Nanobody substitutions against the 2-oxoglutarate ferredoxin oxidoreductase delta subunit

The target was the delta subunit of 2-oxoglutarate ferredoxin oxidoreductase, in a sequence that may be one domain of it: MKKVVFDTERCKGCKLCTTVCPKGIIKIADEINSHGYKPAEVIDQDACISCGQCAQMCPDVVISLYK
The binder was a nanobody, numbered sequentially from its first residue: QVQLVESGGGLVQAGDSLRLSCAASGRVLSTYNMAWFRQAPGKEREFVAAIHKSGAIRYYADSVRGRFTISKDNAKNTVNLRMNSLKSEDTAIYYCAALRRLDYDWDYVEDDVAYWGQGTQVTVSS

Here is the predicted structure of the unmutated complex.
């Protein structure tokens, strides 16, 4: 069950969320989305603590949290 | 005095969309984190979605994953819930709430609610 979901088609790959995740579980994907950007993705959903720091940093508001 | 007034409920078919609005008094949206709860007939009221007072952090219940979106409109002083792909299981009275707290170890029980709206009915028929 994903605790944090990125709207990868709206993500522009700014990397801000990768710098603030306290668990270090966000990376930039190798493949581009339909708009030509490499979006952020979560590599270990189980390690997510739903703290919302990534969402707070995201300028494009593409991140949703689930509890 | 805090007032929360929901609107936008109604009768719709499965698969339809609805948009609920919660009009808040005064500085409620800048002071409180906001949430939507719902209560189906014969069930306890359950958490649906929450938004941090900053507007950036949004939490959802698993039951509405990918279908509902919470947002704020600070100019209109409203909190909105856009509900897509509605199912009969979404039938409930929907309540706007102002929360005492919202953080990652927060338990989404009614005891964390400082103020409730009166509710708006959403009915989804098949």
């Amino acid at each position: 069950m994903k605790k944090v979901v990125f709207d990868t088609e709206r993500c522009k790959g700014c990397k801000l969320c990768t710098t603030v995740c306290p668990k270090g579980i966000i990376k930039i994907a190798d493949e581009i989305n339909s708009h030509g950007y490499k979006p952020a993705e979560v590599i270990d959903q189980d390690a997510c603590i739903s703290c919302g720091q990534c969402a707070q940093m995201c300028p494009d508001v593409v991140i949703s949290l689930y509890k | 005095q805090v007032q929360l007034v929901e609107s936008g409920g109604g009768l719709v078919q499965a698969g339809d969309s609805l948009r609920l609005s919660c009009a808040a008094s005064g500085r409620v949206l800048s002071t409180y984190n906001m949430a939507w709860f719902r209560q189906a007939p014969g069930k306890e009221r359950e958490f649906v979605a929450a938004i941090h007072k900053s507007g950036a952090i949004r939490y959802y219940a698993d039951s509405v994953r990918g279908r509902f979106t919470i947002s704020k409109d600070n100019a209109k002083n409203t909190v909105n819930l856009r509900m897509n792909s509605l199912k009969s299981e979404d039938t409930a009275i929907y309540y706007c709430a102002a929360l005492r707290r919202l953080d990652y170890d927060w338990d989404y029980v009614e005891d964390d609610v400082a103020y409730w709206g009166q509710g708006t009915q959403v009915t989804v028929s098949s």
Every structure and every effect on binding described here was computed by a model; none was measured.

The first round made one substitution, H52->N, in CDR2 of the nanobody. The starting design had no modelled pose that could be trusted, so nothing reliable can be said about what H52 touched. With H52->N, the association of this binder with the target seems to improve. In the new model, N52 hydrogen-bonded with Q56 of the target. A likely reason is that the small, polar amide of asparagine suits a polar glutamine partner. N52 was carried forward into the working design.

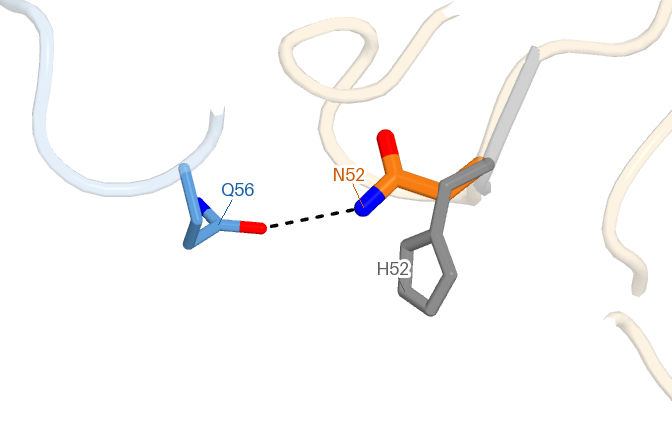
Close-up of H52->N, with the old side chain in gray, the new one in orange and target residue Q56 in blue. In every panel, a dashed line is a polar contact in that particular model; some don't hold up in repeat predictions, and the text doesn't count them.

The second round changed two CDR2 residues together, A56->S and R58->W. In the working design, A56 packed against target Q56. R58 did more: its side chain hydrogen-bonded to the backbone of target I63 and with S64, while its backbone paired with that of L65. The A56->S, R58->W variant is likely to bind the target far less avidly than the running best. The model no longer gave a dependable pose, so the new contacts cannot be read. One inference is that tryptophan, bulky and uncharged, could not take over arginine's hydrogen bonds, though the pair does not show how much each substitution mattered. The working design was unchanged.

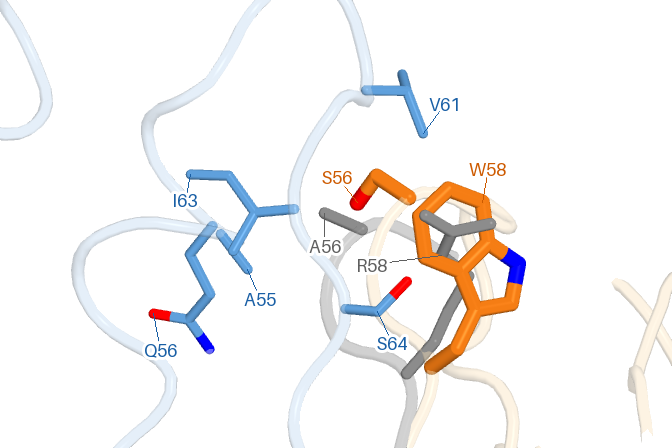
Close-up of R58->W and A56->S, with target residues A55, Q56, V61, I63 and S64 drawn.

The third round stayed in CDR2 with S54->T and Y59->N. S54 hydrogen-bonded with target Q56. The side chain of Y59 hydrogen-bonded to the backbone of target S50 and packed against S50, L65 and K67. The S54->T, Y59->N variant is thought to leave this binder far less able to bind the target. Again no trustworthy pose came back. Asparagine is polar but has no aromatic ring, so it probably could not replace the broad packing of Y59; the share owed to S54->T is unknown. Both substitutions were dropped.

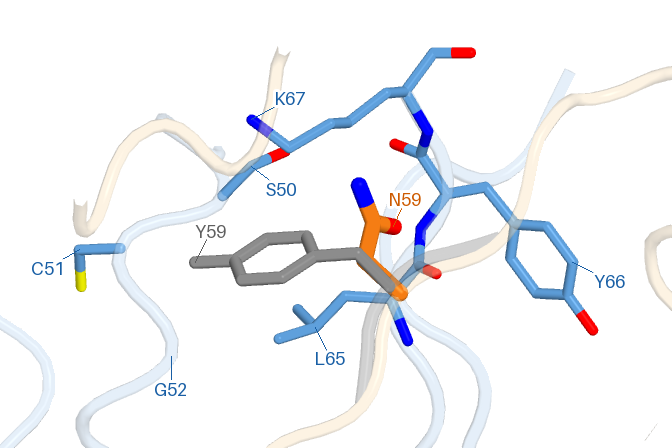
Close-up of Y59->N, with the variant laid onto the earlier design's pose and target residues S50, C51, G52, L65, Y66 and K67 drawn.

The fourth round paired A56->V with I57->Q, neighbors in CDR2. A56 packed against target Q56, and I57 packed against G52 and Q56. With A56->V and I57->Q, the association of this binder with the target seems to deteriorate. V56 packed against target A55 and Q56. Q57 kept its packing on G52 and gained hydrogen bonds to the G52 backbone and with Q56. Elsewhere, however, R58 lost its hydrogen bond with S64, and Y60, a framework residue, lost its backbone pairing with K67. The polar side chain at 57 may have cost more than its new bonds returned, but the two substitutions were not separated. Neither was kept.

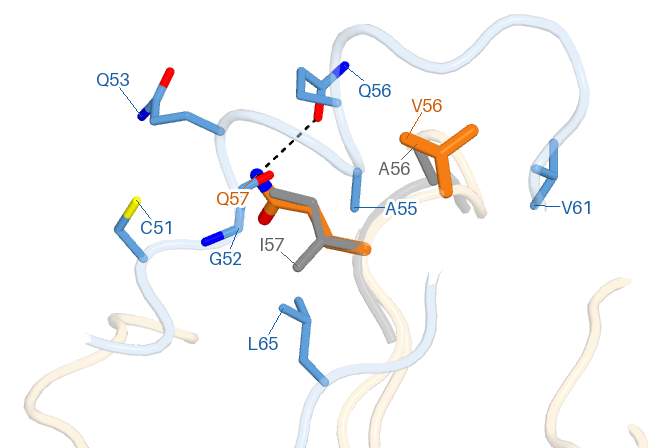
Close-up of I57->Q and A56->V, with target residues C51, G52, Q53, A55, Q56, V61 and L65 drawn.

The fifth round combined I57->V in CDR2 with Y108->D in CDR3. I57 packed against target G52 and Q56, whereas Y108 had no steady contact with the target. The I57->V, Y108->D variant is likely to bind the target more avidly than the running best. V57 packed against G52, A55 and Q56, and D108 still made no steady contact. Valine is smaller than isoleucine but just as nonpolar, which may suit this spot; what D108 contributed cannot be read from the contacts. Both substitutions entered the working design.

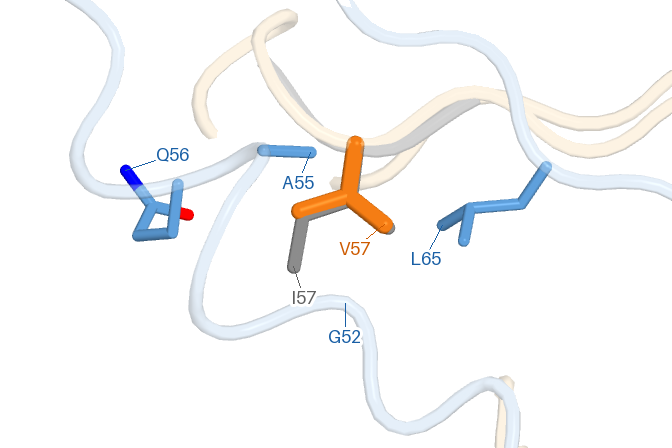
Close-up of I57->V, with target residues G52, A55, Q56 and L65 drawn.

The sixth round replaced two tyrosines, Y59->M in CDR2 and Y104->Q in CDR3. Y59 had the role described earlier, a hydrogen bond to the S50 backbone plus packing on S50, L65 and K67. Y104 packed against target I49, S50 and C51, and its backbone hydrogen-bonded to K67. The Y59->M, Y104->Q variant is thought to leave this binder far less able to bind the target. M59 packed only on L65, and Q104 merely grazed S50 and C51, without the backbone bond to K67. Framework residue F47 picked up packing on K67. Methionine is nonpolar but lacks tyrosine's ring and hydroxyl, which probably contributed to the loss. The working design kept both tyrosines.

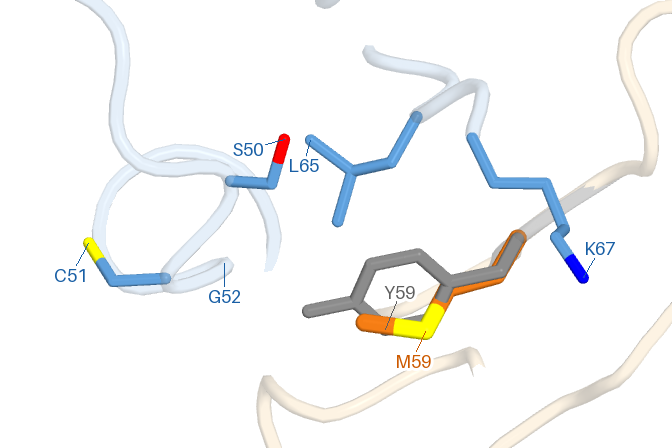
Close-up of Y59->M, with target residues S50, C51, G52, L65 and K67 drawn.

The seventh round tried V57->F and Y59->L, both in CDR2. V57 packed against target G52, A55 and Q56, and Y59 held its contacts with S50, L65 and K67. With V57->F and Y59->L, the association of this binder with the target seems to deteriorate badly. No reliable pose remained from which to read contacts. Phenylalanine may be too large for position 57, and leucine cannot make the hydrogen bond of Y59, but the pair leaves the blame undivided. Neither change was retained.

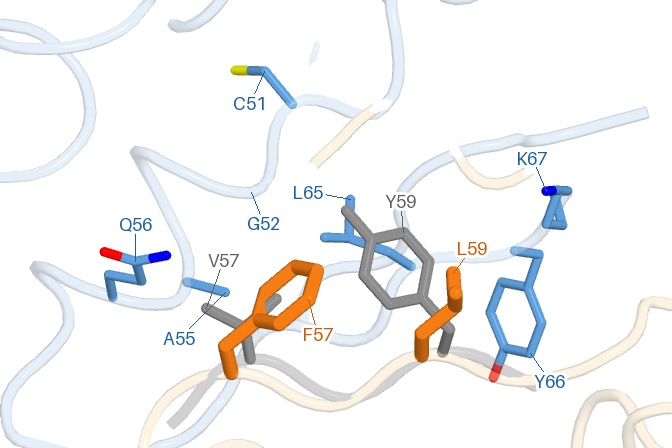
Close-up of Y59->L and V57->F, with target residues C51, G52, A55, Q56, L65, Y66 and K67 drawn.

The eighth round made S54->L and Y59->M, again in CDR2. S54 hydrogen-bonded with target Q56, and Y59 touched S50, L65 and K67 as before. The S54->L, Y59->M variant is likely to bind the target far less avidly than the running best. The pose was once more too uncertain to interpret. Leucine cannot hydrogen-bond through its side chain, so the link from position 54 to Q56 was probably lost, alongside whatever Y59->M cost. The working design stood.

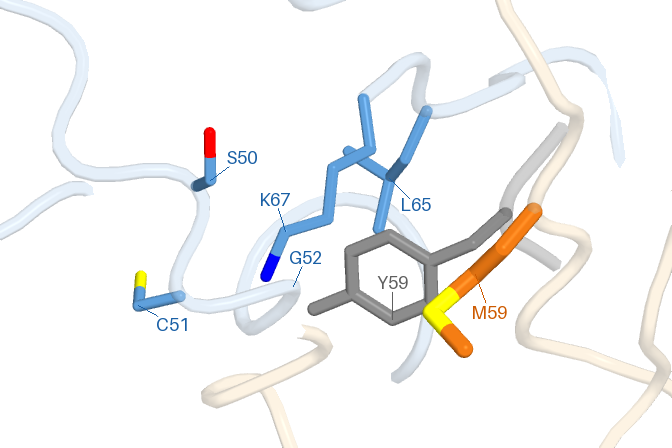
Close-up of Y59->M, with target residues S50, C51, G52, L65 and K67 drawn.

The ninth round joined A56->K in CDR2 to D112->Y in CDR3. A56 packed against target Q56, and D112 had no steady contact with the target. The A56->K, D112->Y variant is thought to leave this binder better able to bind the target. K56 packed against both Q56 and V61, while Y112 made no steady contact. Lysine's longer side chain probably accounts for the added reach to V61; the effect of Y112 is not explained by the contacts. Both substitutions were carried forward.

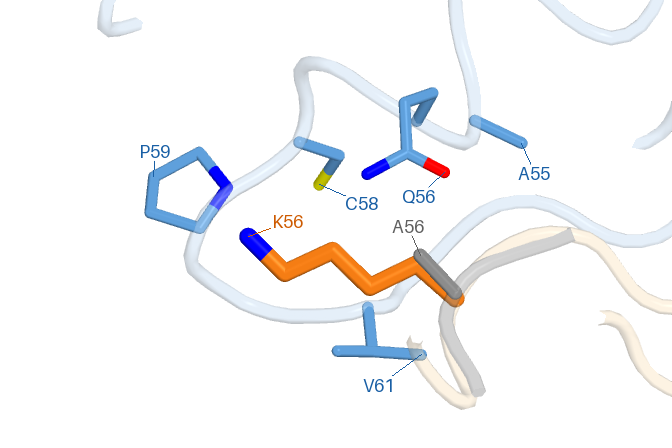
Close-up of A56->K, with target residues A55, Q56, C58, P59 and V61 drawn.

The tenth round changed adjacent CDR2 residues, R58->K and Y59->D. The side chain of R58 now hydrogen-bonded to the backbone of target V61 and I63 and with S64, and its backbone still paired with L65. Y59 kept its usual contacts with S50, L65 and K67. With R58->K and Y59->D, the association of this binder with the target seems to deteriorate badly. No dependable pose was obtained. Lysine keeps the positive charge but has fewer hydrogen-bonding groups than arginine, and aspartate brings a negative charge in place of an aromatic ring. Either could have hurt. Both were discarded.

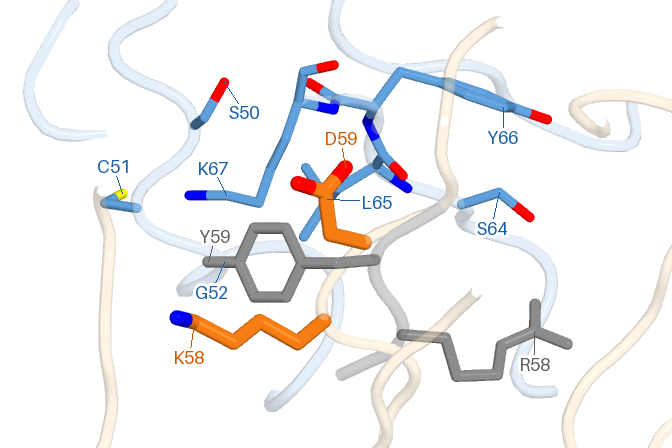
Close-up of Y59->D and R58->K, with the variant laid onto the earlier design's pose and target residues S50, C51, G52, S64, L65, Y66 and K67 drawn.

The eleventh round paired V28->T in CDR1 with Y104->G in CDR3. V28 had no steady contact with the target, and Y104 packed against I49, S50 and C51. The V28->T, Y104->G variant is likely to bind the target more avidly than the running best. T28 still touched nothing steadily. G104 gave up the side-chain packing, but its backbone hydrogen-bonded to target K67. The contacts do not fully explain the gain, though they suggest that a side chain at 104 is dispensable. T28 and G104 joined the working design.

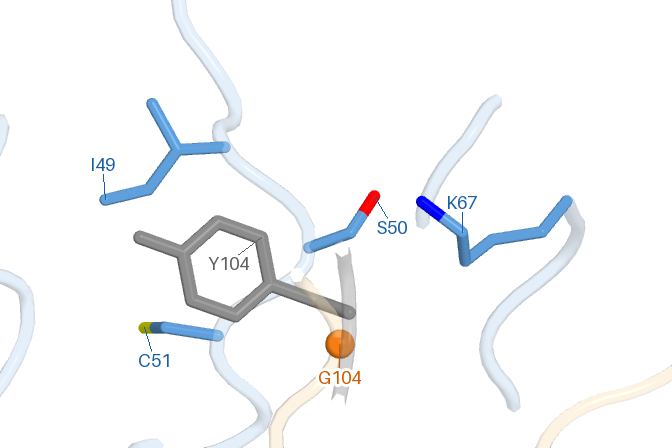
Close-up of Y104->G, with target residues I49, S50, C51 and K67 drawn.

The twelfth round made G55->A and R58->Y in CDR2. G55 only brushed target V61, while R58 hydrogen-bonded to the V61 and I63 backbones and with S64, besides its backbone pairing with L65. The G55->A, R58->Y variant is thought to leave this binder far less able to bind the target. A55 of the binder made the same slight contact with V61. Y58 packed on V61 and kept the backbone pairing, but the side-chain hydrogen bonds were gone, and V57 lost its packing on G52. Losing arginine's hydrogen bonds is the likelier cause, although G55->A was not tested alone. The working design was left as it was.

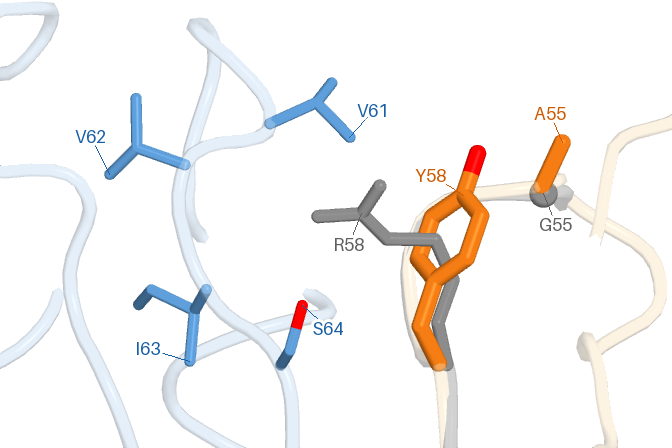
Close-up of R58->Y and G55->A, with target residues V61, V62, I63 and S64 drawn.

The thirteenth round tried T28->I in CDR1 and V57->I in CDR2. T28 made no steady contact, and V57 packed against target G52, A55 and Q56. With T28->I and V57->I, the association of this binder with the target seems to deteriorate badly. Yet I57 packed against the same three residues, and I28 touched nothing steadily, so the contacts do not account for the drop. Neither substitution was kept.

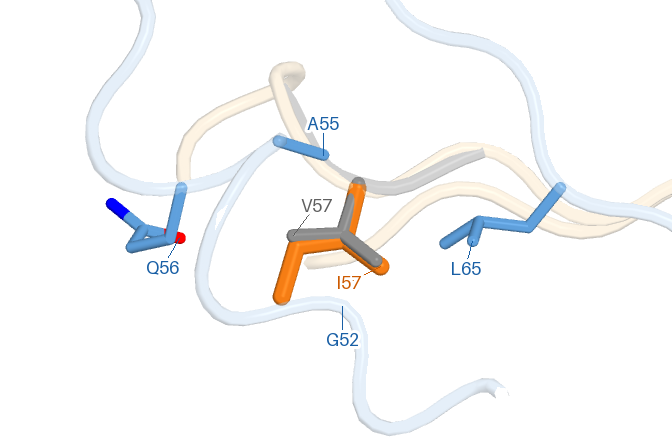
Close-up of V57->I, with target residues G52, A55, Q56 and L65 drawn.

The fourteenth round combined K56->Y in CDR2 with G104->H in CDR3. K56 now packed on target Q56, and the backbone of G104 hydrogen-bonded to K67. The K56->Y, G104->H variant is likely to bind the target far less avidly than the running best. Y56 packed against Q56 and V61, and H104 packed on C51, but the backbone bond to K67 disappeared. That loss may have mattered more than the added packing. K56 and G104 stayed.

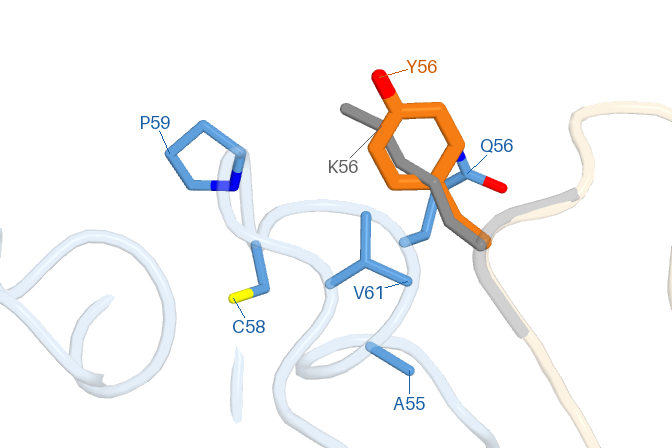
Close-up of K56->Y, with target residues A55, Q56, C58, P59 and V61 drawn.

The fifteenth round made K56->R and V57->L in CDR2. K56 packed on target Q56, and V57 on G52, A55 and Q56. The K56->R, V57->L variant is thought to leave this binder far less able to bind the target. R56 packed on Q56 and C58, but L57 no longer reached A55, and S54 lost its hydrogen bond with Q56. The larger side chains may have disturbed the packing around Q56; which one did so is unresolved. Both were rejected.

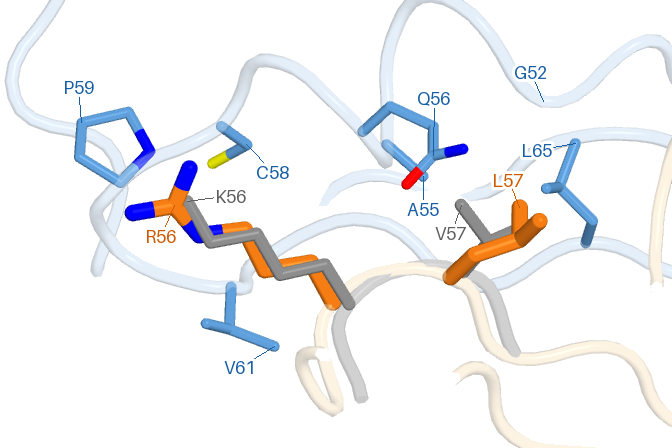
Close-up of K56->R and V57->L, with target residues G52, A55, Q56, C58, P59, V61 and L65 drawn.

The sixteenth round paired K56->A in CDR2 with Y112->N in CDR3. K56 packed on target Q56, and Y112 had no steady contact. With K56->A and Y112->N, the association of this binder with the target seems to deteriorate badly. A56 still packed on Q56, and N112 touched nothing steadily, so the listed contacts do not explain the size of the drop. The working design kept K56 and Y112.

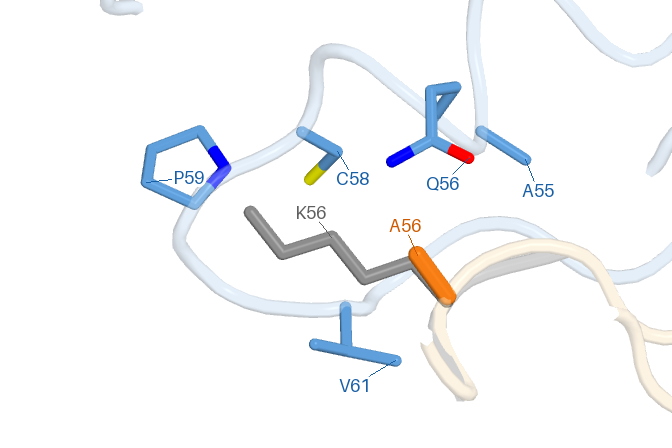
Close-up of K56->A, with target residues A55, Q56, C58, P59 and V61 drawn.

The best design therefore carried T28, N52, K56, V57, G104, D108 and Y112, and it is predicted to bind far better than the starting nanobody: QVQLVESGGGLVQAGDSLRLSCAASGRTLSTYNMAWFRQAPGKEREFVAAINKSGKVRYYADSVRGRFTISKDNAKNTVNLRMNSLKSEDTAIYYCAALRRLDGDWDDVEDYVAYWGQGTQVTVSS

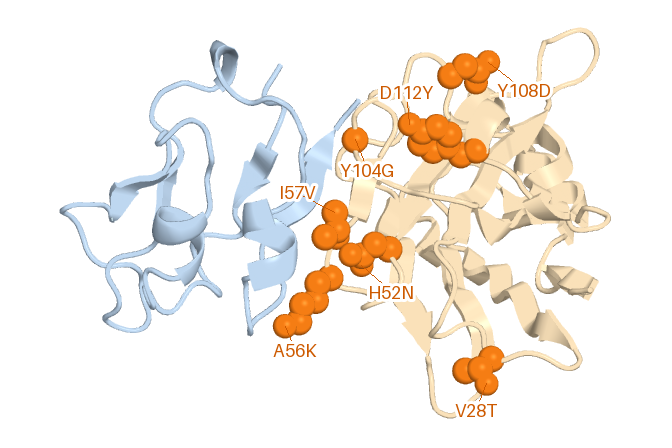
The whole final complex, with the target in pale blue, the binder in pale orange, and the side chains that differ from the start shown as orange spheres.

In the model, this target wants a binder whose CDR2 carries most of the interface. The predictions favor small polar residues at 52 and 54, where N52 and S54 both hydrogen-bond with target Q56. They favor lysine at 56: alanine, arginine and tyrosine each came with a large predicted loss there, though always beside a second substitution. At 57 they favor valine, a compact nonpolar side chain, over the larger isoleucine, leucine and phenylalanine and the polar glutamine.

Positions 58 and 59 look the least forgiving. Arginine at 58 hydrogen-bonds to the V61 and I63 backbones and with S64, and tryptophan, lysine and tyrosine all appeared in much weaker predicted variants. Tyrosine at 59 combines packing on S50, L65 and K67 with a hydrogen bond to the S50 backbone; asparagine, methionine, leucine and aspartate all coincided with large losses. None of these was tested alone, so the evidence is consistent rather than conclusive.

At 104 the predictions favor glycine, whose backbone bonds to K67, over a bulkier side chain. Backbone pairing of R58 and Y60 with target L65 and K67 also deserves protection, as do the untested contacts of R65 with M1, K2 and Y66 and of W106 with K67. What to avoid, on this evidence, is bulk at 57, loss of arginine at 58, and loss of the tyrosine at 59. The changes at 28, 108 and 112 touched nothing steadily, so their value remains open.